The binder covers a patch of a bacterial cupin type-2 domain-containing protein where several strands meet neighbouring loops, one of them near the end of the chain. The binder is a 121-residue nanobody. Every statement about binding here comes from scoring the interfaces of predicted structures, so neither structures nor outcomes are measured.

Target: MSRLTTAAMLLLAAGTAHAQQTPPAAHVTPLMTKALADYPGKEGVMITVEYPPGGESQVHQHNAHAFVYVLEGSIVMGVRGGKTVTLTPGQTFYEGPDDIHTVSRNASVTNPAKFLVVLMKNSGEPISKPVH

Starting design: QVQLVESGGALVQPGGSLRLSCAASGFTFSRSFMRWYRQAPGKEREWVAGIVPGNGDASYEDSVKGRFTISRDDARNTVYLQMNSLKPEDTAVYYCAKEYLSIDDPPWFYWGQGTQVTVSS

Predicted structure:
Amino acid sequence: MSRLTTAAMLLLAAGTAHAQQTPPAAHVTPLMTKALADYPGKEGVMITVEYPPGGESQVHQHNAHAFVYVLEGSIVMGVRGGKTVTLTPGQTFYEGPDDIHTVSRNASVTNPAKFLVVLMKNSGEPISKPVH
Amino acid sequence: QVQLVESGGALVQPGGSLRLSCAASGFTFSRSFMRWYRQAPGKEREWVAGIVPGNGDASYEDSVKGRFTISRDDARNTVYLQMNSLKPEDTAVYYCAKEYLSIDDPPWFYWGQGTQVTVSS
């Protein structure tokens, strides 16, 4: 959660200094949902995620197996424990049920990015949860 | 402000049918993944069905597959659950839910107040 302070605004009187902005939000589009009959209580969900230039997501957890495939642009992905990578189209990333997704952002401040995610998760649980 | 209002719950005999409705407001319904859940007395809430926006692809819990149909009307911001061949085991409060589509848009699940379905033997 980013907050601007009154003190910071007072210190910027004549300059072109800019207050830190909240990054532009991801646009998530659900594409498919399927109950996995031979894996009782499990479902597959397919989504796309689009980042505008400079876009990023908050720290979150999927409680799922998540398989990422980059479609357009470039993204930076990482889970707690130091697996931060930059991915380009055709490259993949995996995060498991216990992983905390600490870095998920557009690598570019000028170009959009888009990636596909397939999640295998407990039926009816949300696609992602915030981490406190 | 997100609001979800379920209606259509009733007392029916086994083998009967009901259609539940969930009127939605306060968010972009046409881009939202919508689900139905149910909770029987003394039990945990369980997932029943889900429907994606756009092409309307849907999935169902095994115990309702073939009997229940989820659908959506984006022009009316409404999701439906058609329930056929009802059984006493289907007795529960039925809840509509808006599922998370953006990490930046909390809360990540919104629930309605529920509508009671009772299937008497």

Numbering runs sequentially along each chain and follows no antibody scheme. At the start, binder Arg31 and Phe33 in CDR1, with several CDR2 residues, lie along the target strand from His27 to Lys34. Binder Arg35 forms a salt bridge with target Glu43, and framework residues Tyr37 and Trp47 meet the target loop around Gly124. CDR3 reaches both that loop and the one carrying target Ser57, Gln58 and His60.

Step 1 makes D57I in CDR2, which sharply lowers predicted affinity. Binder Asp57 hydrogen-bonds to the backbone of target Thr33, something an isoleucine side chain cannot do. The variant has no reliable placement on the target, so it is only an inference that a branched hydrocarbon sits poorly beside this polar backbone. The starting design is kept.

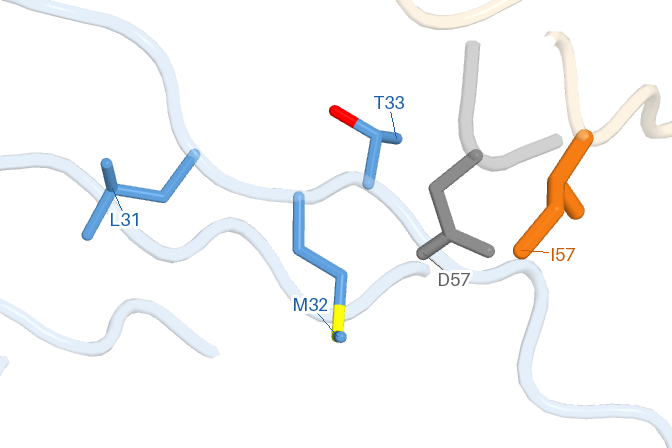
D57I beside target Leu31, Met32 and Thr33, with the old side chain gray, the new one orange and target residues blue. Only one of the repeated predictions is pictured each time, with dashes for its possible hydrogen bonds; a bond that most other predictions lack is treated as absent in the text.

In step 2, the CDR3 variant I103P is predicted to be a better binder than the starting design. Binder Ile103 rests against target Ser57, Gln58 and His60, while proline keeps only His60. The contacts alone do not explain the gain, but proline restricts the backbone and may hold the loop in a useful shape. I103P carries forward.

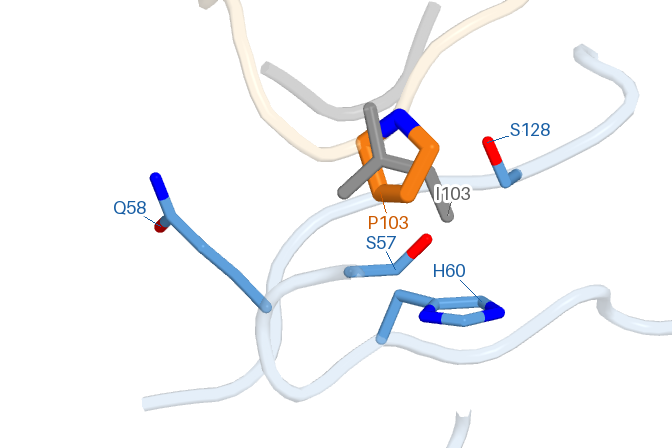
I103P with target Ser57, Gln58, His60 and Ser128.

Modelled binding after step 3, D104N in CDR3, is stronger. Binder Asp104 contacts target Ser57 and hydrogen-bonds to the backbone of Gln58. Asparagine bonds to the backbones of both target Glu56 and Gln58. Its amide can donate hydrogen bonds as well as accept them, which plausibly suits exposed loop backbone better than a carboxylate does. D104N joins the best design so far.

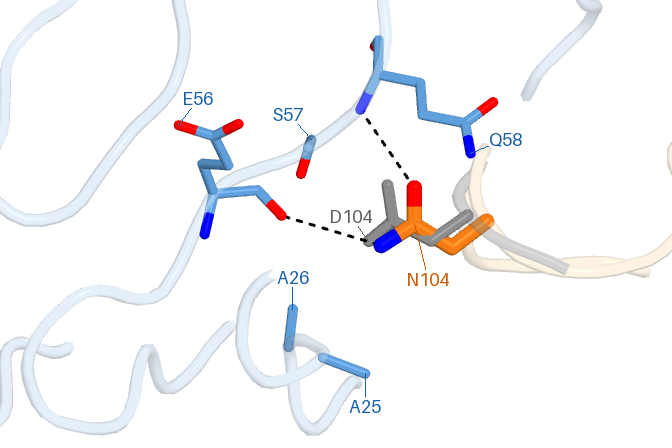
D104N near target Glu56, Ser57 and Gln58.

Step 4 pairs A58Q in CDR2 with L101W in CDR3 and leaves the predicted hold on the target far looser. Beforehand, binder Ala58 only grazes target Thr33, while binder Leu101 nestles among target Val28, Pro30 and Ile127. The variant cannot be placed with confidence. Tryptophan may be too large for that hydrophobic spot, but its effect cannot be separated from the glutamine's. Both are dropped.

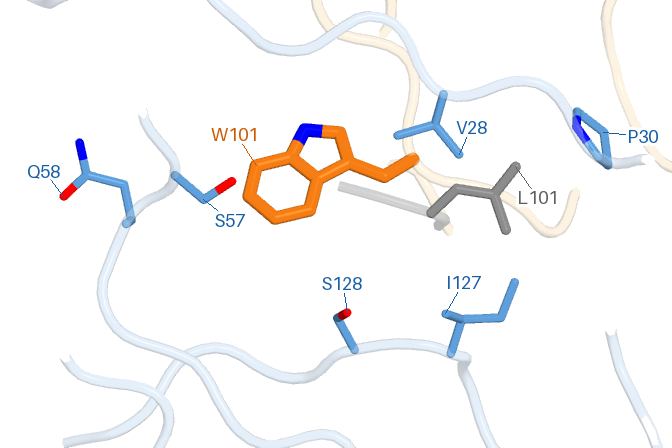
L101W among target residues including Val28, Pro30 and Ile127.

Step 5 makes D57G in CDR2 and Y100S in CDR3, which together raise predicted affinity. Glycine gives up the aspartate's hydrogen bond to target Thr33, but neighbouring binder Gly56 gains a backbone-to-backbone bond with that residue. Binder Tyr100 only brushes target Ile127 and Ser128, and serine makes no lasting contact. Binder Ser59 now reaches target Ala35, and binder Pro103 reaches target Ser128. Glycine may let CDR2 settle against the strand, though either substitution could account for the gain. Both carry forward.

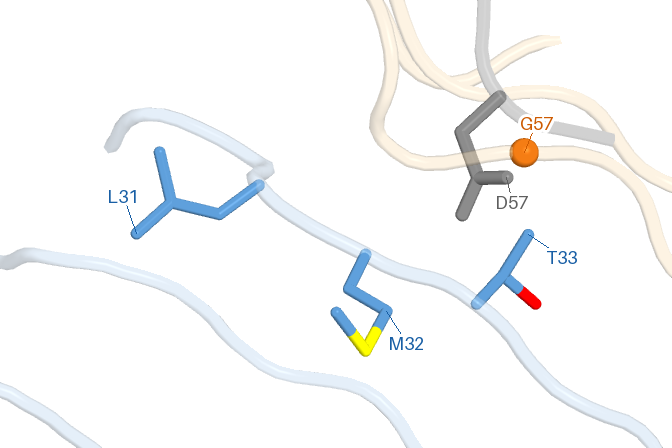
D57G alongside target Leu31, Met32 and Thr33.

In step 6, the CDR3 variant E99L is computed to be a worse binder than the best design so far. Binder Glu99 touches target Ile127 and hydrogen-bonds to its backbone. Leucine lies against target Pro126 and Ile127 but cannot make the bond. Binder Arg35 gains bonds to the backbone of target Gly124 and Glu125, while binder Pro103 leaves target Ser128. The new contacts apparently do not repay the loss, and Glu99 stays.

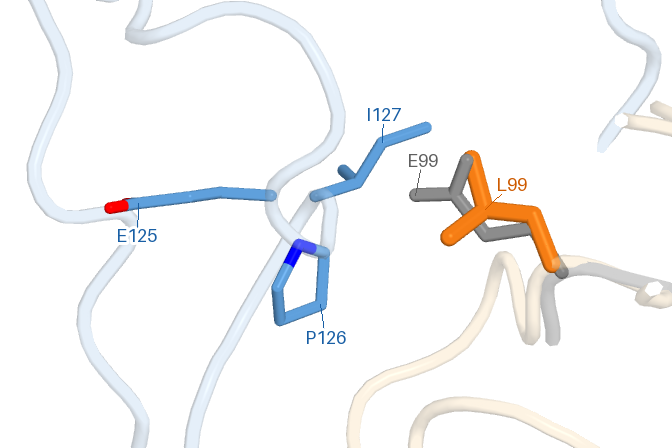
E99L with target Glu125, Pro126 and Ile127.

Predicted binding after step 7, F33N in CDR1, is far weaker. The ring of binder Phe33 covers target Pro30, Thr33 and Val45, and the asparagine variant yields no trustworthy complex. A small polar amide is probably a poor replacement for a broad ring on this largely nonpolar surface. Phe33 is retained.

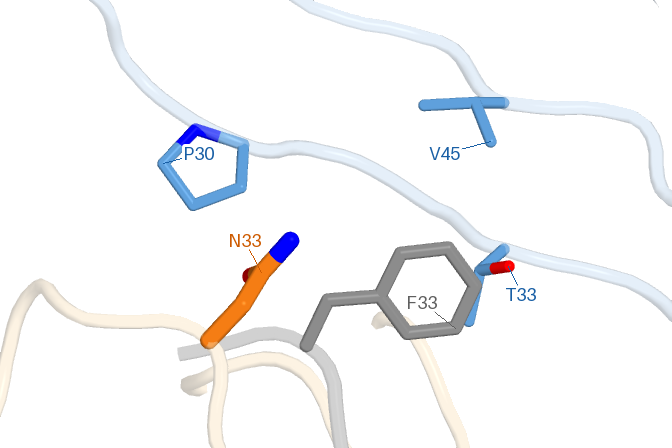
F33N with target Pro30, Thr33 and Val45.

Step 8, R35K in CDR1 with P53A in CDR2, leaves the modelled hold about as it was. Lysine loses the salt bridge that binder Arg35 makes with target Glu43, along with its contact with target Gly124, and remains near the like charge of target Lys121. Alanine loses the proline's contact with target Pro30. Elsewhere, binder Glu99 gains target Pro126 and binder Ser59 stops leaning on target Thr33. The lost contacts may be worth little, or their loss may be offset. Neither substitution is adopted.

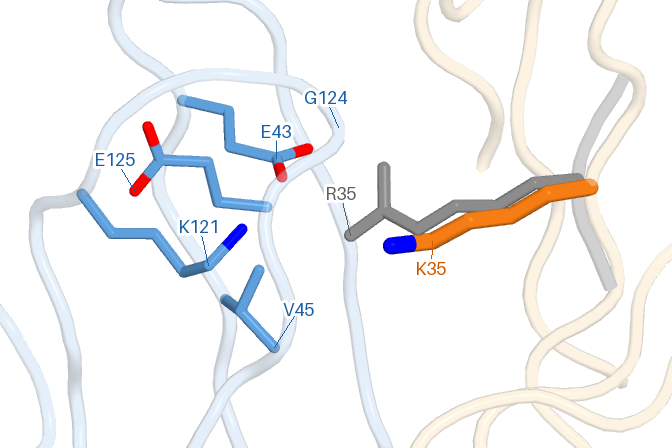
R35K near target Glu43, Val45, Lys121, Gly124 and Glu125.

Step 9 combines G57N in CDR2 with W108P in CDR3, and the effect is higher predicted affinity. Where glycine hardly meets the target, binder Asn57 lies against target Met32 and hydrogen-bonds to the Thr33 backbone. Binder Trp108 spans target Pro126, Lys129 and Pro130, while proline keeps only Pro126. The backbone bond from binder Gly56 disappears, as do the contacts of binder Arg35 with target Gly124 and binder Pro103 with target Ser128. The amide's fit to the strand, a stiffer CDR3, or both may be responsible. Both substitutions carry forward.

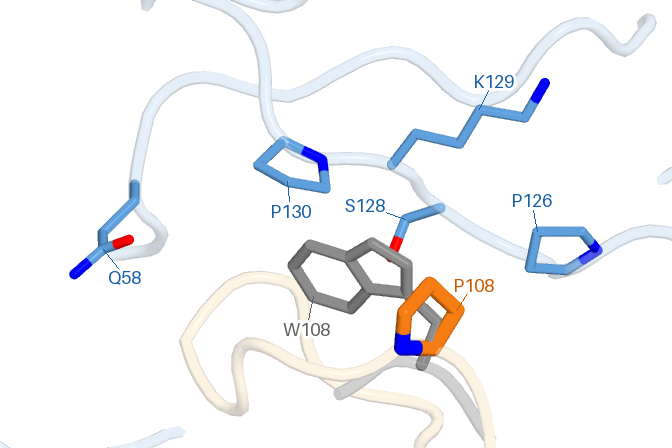
W108P beside target residues including Pro126, Lys129 and Pro130.

In step 10, the variant with S59F in CDR2 and F109Y in CDR3 is expected to bind far worse than the best design so far. Binder Ser59 hydrogen-bonds to target Thr33 and fits against Thr33 and Lys34, while binder Phe109 rests on target Glu125 and Pro126. No dependable arrangement emerges for the variant. A ring at position 59 could crowd the strand, or the added hydroxyl at 109 could be hard to accommodate. The pair is set aside.

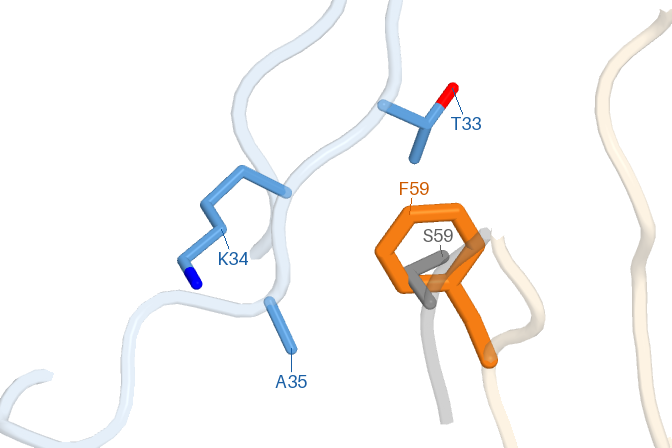
S59F with target Thr33, Lys34 and Ala35.

Computed binding after step 11, N57S in CDR2 with F109K in CDR3, is much weaker. Serine keeps the bond to the target Thr33 backbone but loses Met32. Lysine makes no stable contact where the phenylalanine meets target Glu125 and Pro126. Binder Leu101 also loses target Ile127 and binder Pro108 loses target Pro126, although binder Arg35 regains target Gly124. This suggests that the ring helps seat CDR3 on the loop, but the serine may share the cost. Neither is kept.

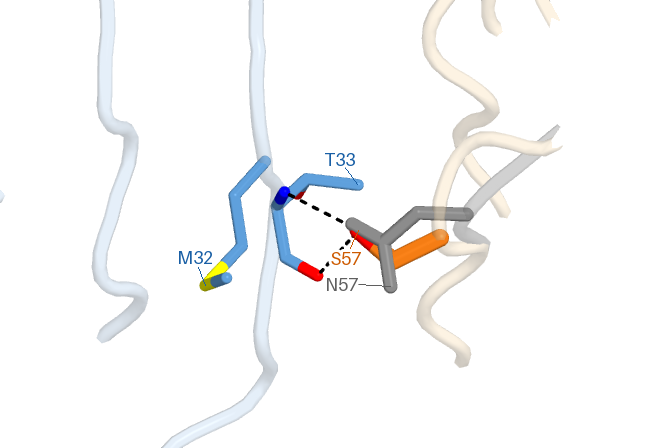
N57S beside target Met32 and Thr33.

Step 12, E99V in CDR3, leaves the predicted hold much looser. Valine cannot reproduce the hydrogen bond from binder Glu99 to the target Ile127 backbone, and the variant's position is too uncertain to read new contacts. Leucine and valine both fall short here, which points to the value of that polar bond. The shorter valine may also lack leucine's partial compensation through packing. Glu99 remains.

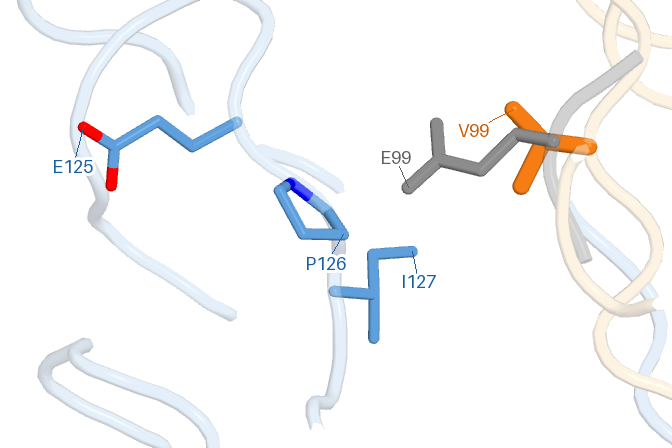
The E99V variant laid onto the earlier design's pose, with target Glu125, Pro126 and Ile127.

Step 13 makes E99G and L101R, both in CDR3, and this greatly lowers predicted affinity. It removes the side chain that bonds to target Ile127 and puts a charge where binder Leu101 meets the nonpolar target residues Val28, Pro30 and Ile127. Either could be damaging, and the variant gives no credible complex to inspect. The best design so far is unchanged.

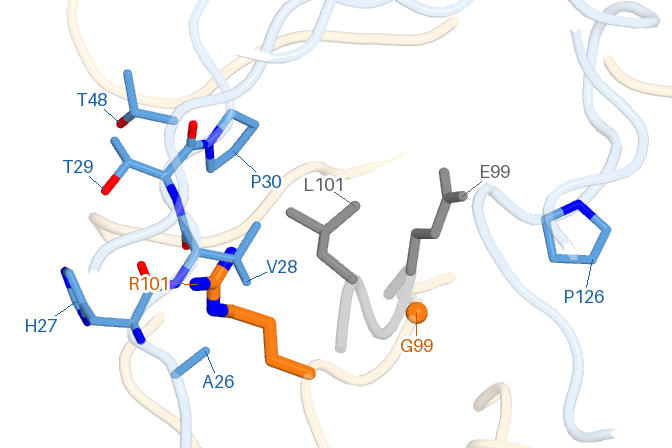
L101R and E99G laid onto the earlier design's pose, near target residues including Val28, Pro30 and Pro126.

In step 14, the variant with R31N in CDR1 and S59R in CDR2 is modelled as a far poorer binder. Binder Arg31 lies against target His27 and hydrogen-bonds to it, whereas asparagine merely skims target Pro30. Binder Arg59 still touches target Thr33 and gains a salt bridge with target Glu43, but loses the serine's hydrogen bond and its contact with target Lys34. Binder Val52 loses target Leu31 and Met32, and binder Tyr37 no longer rests on target Gly124. Binder Arg35 gains a bond to the target Ser123 backbone, and binder Pro108 reaches target Lys129 and Pro130. The binder seems to shift, at a cost the new salt bridge does not cover. Both substitutions are dropped.

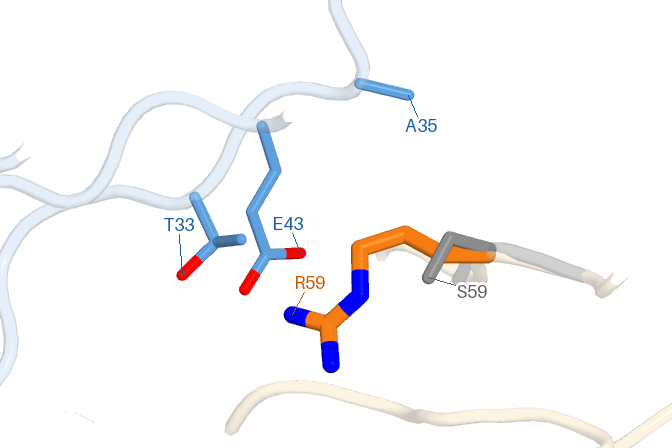
S59R with target Thr33, Ala35 and Glu43, the old binder laid onto the new pose.

Predicted binding after step 15, S59T in CDR2, is weaker. Threonine still contacts target Thr33 and Lys34, but the hydrogen bond to Thr33 is gone, and binder Phe33 loses target Val45. The extra methyl group may turn the hydroxyl away from its partner, suggesting that there is little spare room here. Ser59 stays.

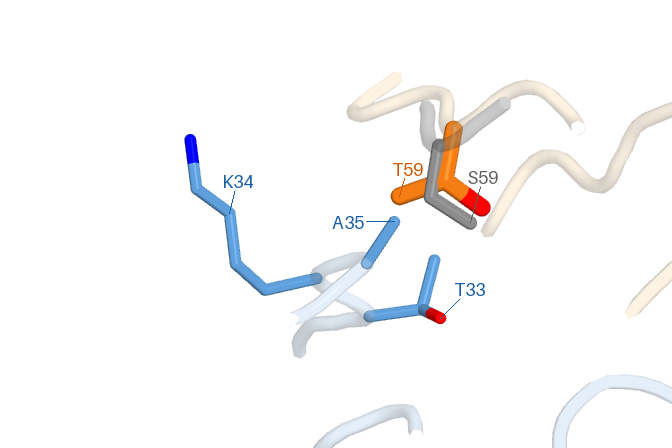
S59T alongside target Thr33, Lys34 and Ala35.

Step 16, P103G in CDR3, loosens the computed hold. Binder Pro103 sits against target His60, while glycine only brushes target Gln58. Binder Asn104 loses its bond to the target Glu56 backbone, although binder Phe33 gains target Ile127. Proline outranks both the larger isoleucine and the smaller glycine, consistent with backbone restraint mattering more than size. Pro103 is retained.

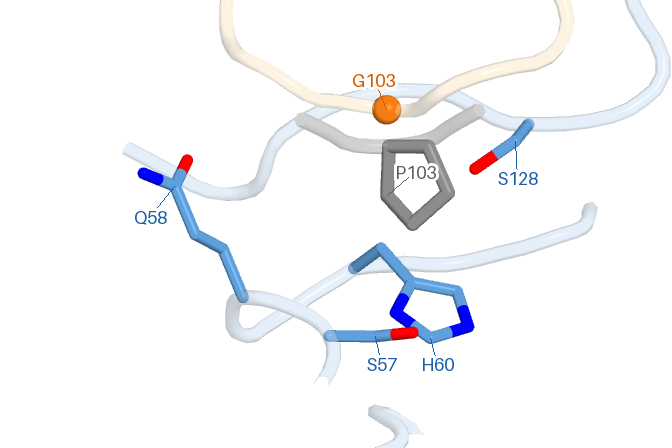
P103G with target Ser57, Gln58, His60 and Ser128.

Step 17 makes F33L in CDR1 and F109G in CDR3, and predicted affinity drops steeply. Leucine keeps target Pro30 but misses Thr33 and Val45, and glycine gives up target Glu125 and Pro126. Binder Asn104 also loses its grip on target Glu56 and Gln58. Binder Arg35 regains target Gly124, while binder Lys65 comes near the like charge of target Lys34. Removing both rings appears to unsettle the wider interface, though their separate costs are unknown. Neither substitution is kept.

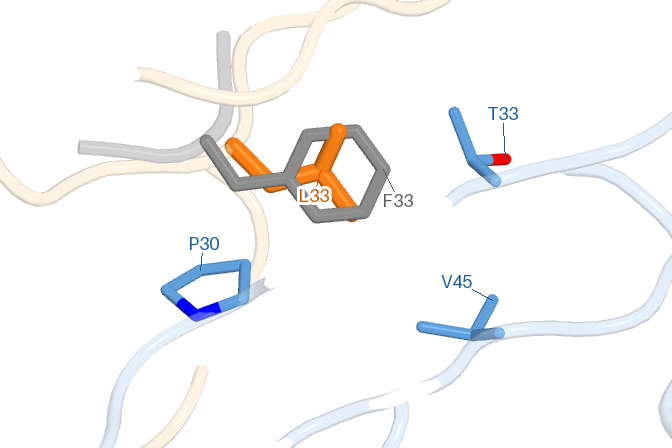
F33L beside target Pro30, Thr33 and Val45.

The best design overall is the one from step 9, which differs from the start by D57N, Y100S, I103P, D104N and W108P. It is predicted to bind far better than the starting design, and its interface is modelled with confidence.

Final design: QVQLVESGGALVQPGGSLRLSCAASGFTFSRSFMRWYRQAPGKEREWVAGIVPGNGNASYEDSVKGRFTISRDDARNTVYLQMNSLKPEDTAVYYCAKESLSPNDPPPFYWGQGTQVTVSS

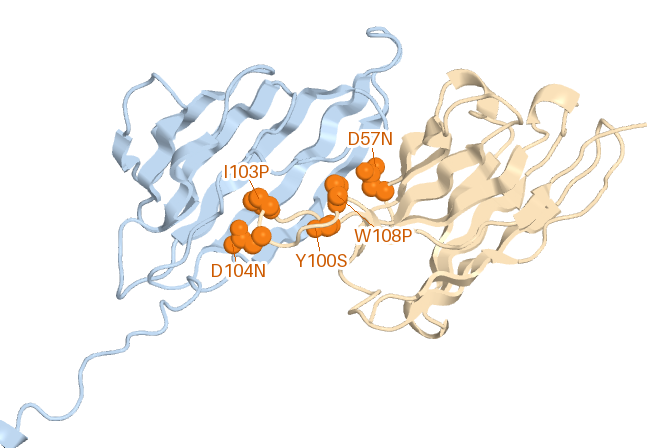
The whole final complex, with the target pale blue, the binder pale orange and the side chains that differ from the start as orange spheres.

On the target's strands, the predictions favor nonpolar cover around Pro30, supplied by binder Phe33, Val52 and Leu101. Beside it they favor compact polar side chains that hydrogen-bond to target Thr33: serine at binder position 59 and asparagine at 57, although glycine at 57 also appears in an improved pair. Binder Arg31, Tyr37 and Trp47 add contacts whose separate worth is untested, and the Arg35 salt bridge seems dispensable in the one pair that removes it.

On the target's loops, the predictions favor side chains that bond to backbone, with binder Glu99 reaching target Ile127 and binder Asn104 reaching target Glu56 and Gln58. They also favor proline at binder position 103 and, on evidence from paired substitutions only, phenylalanine at 109 against target Pro126. They disfavor isoleucine at 57, a small polar residue at 33, aliphatic residues at 99, glycine at 103 and even the modest extra bulk of threonine at 59. With less certainty, they also argue against a bulky or charged replacement for binder Leu101.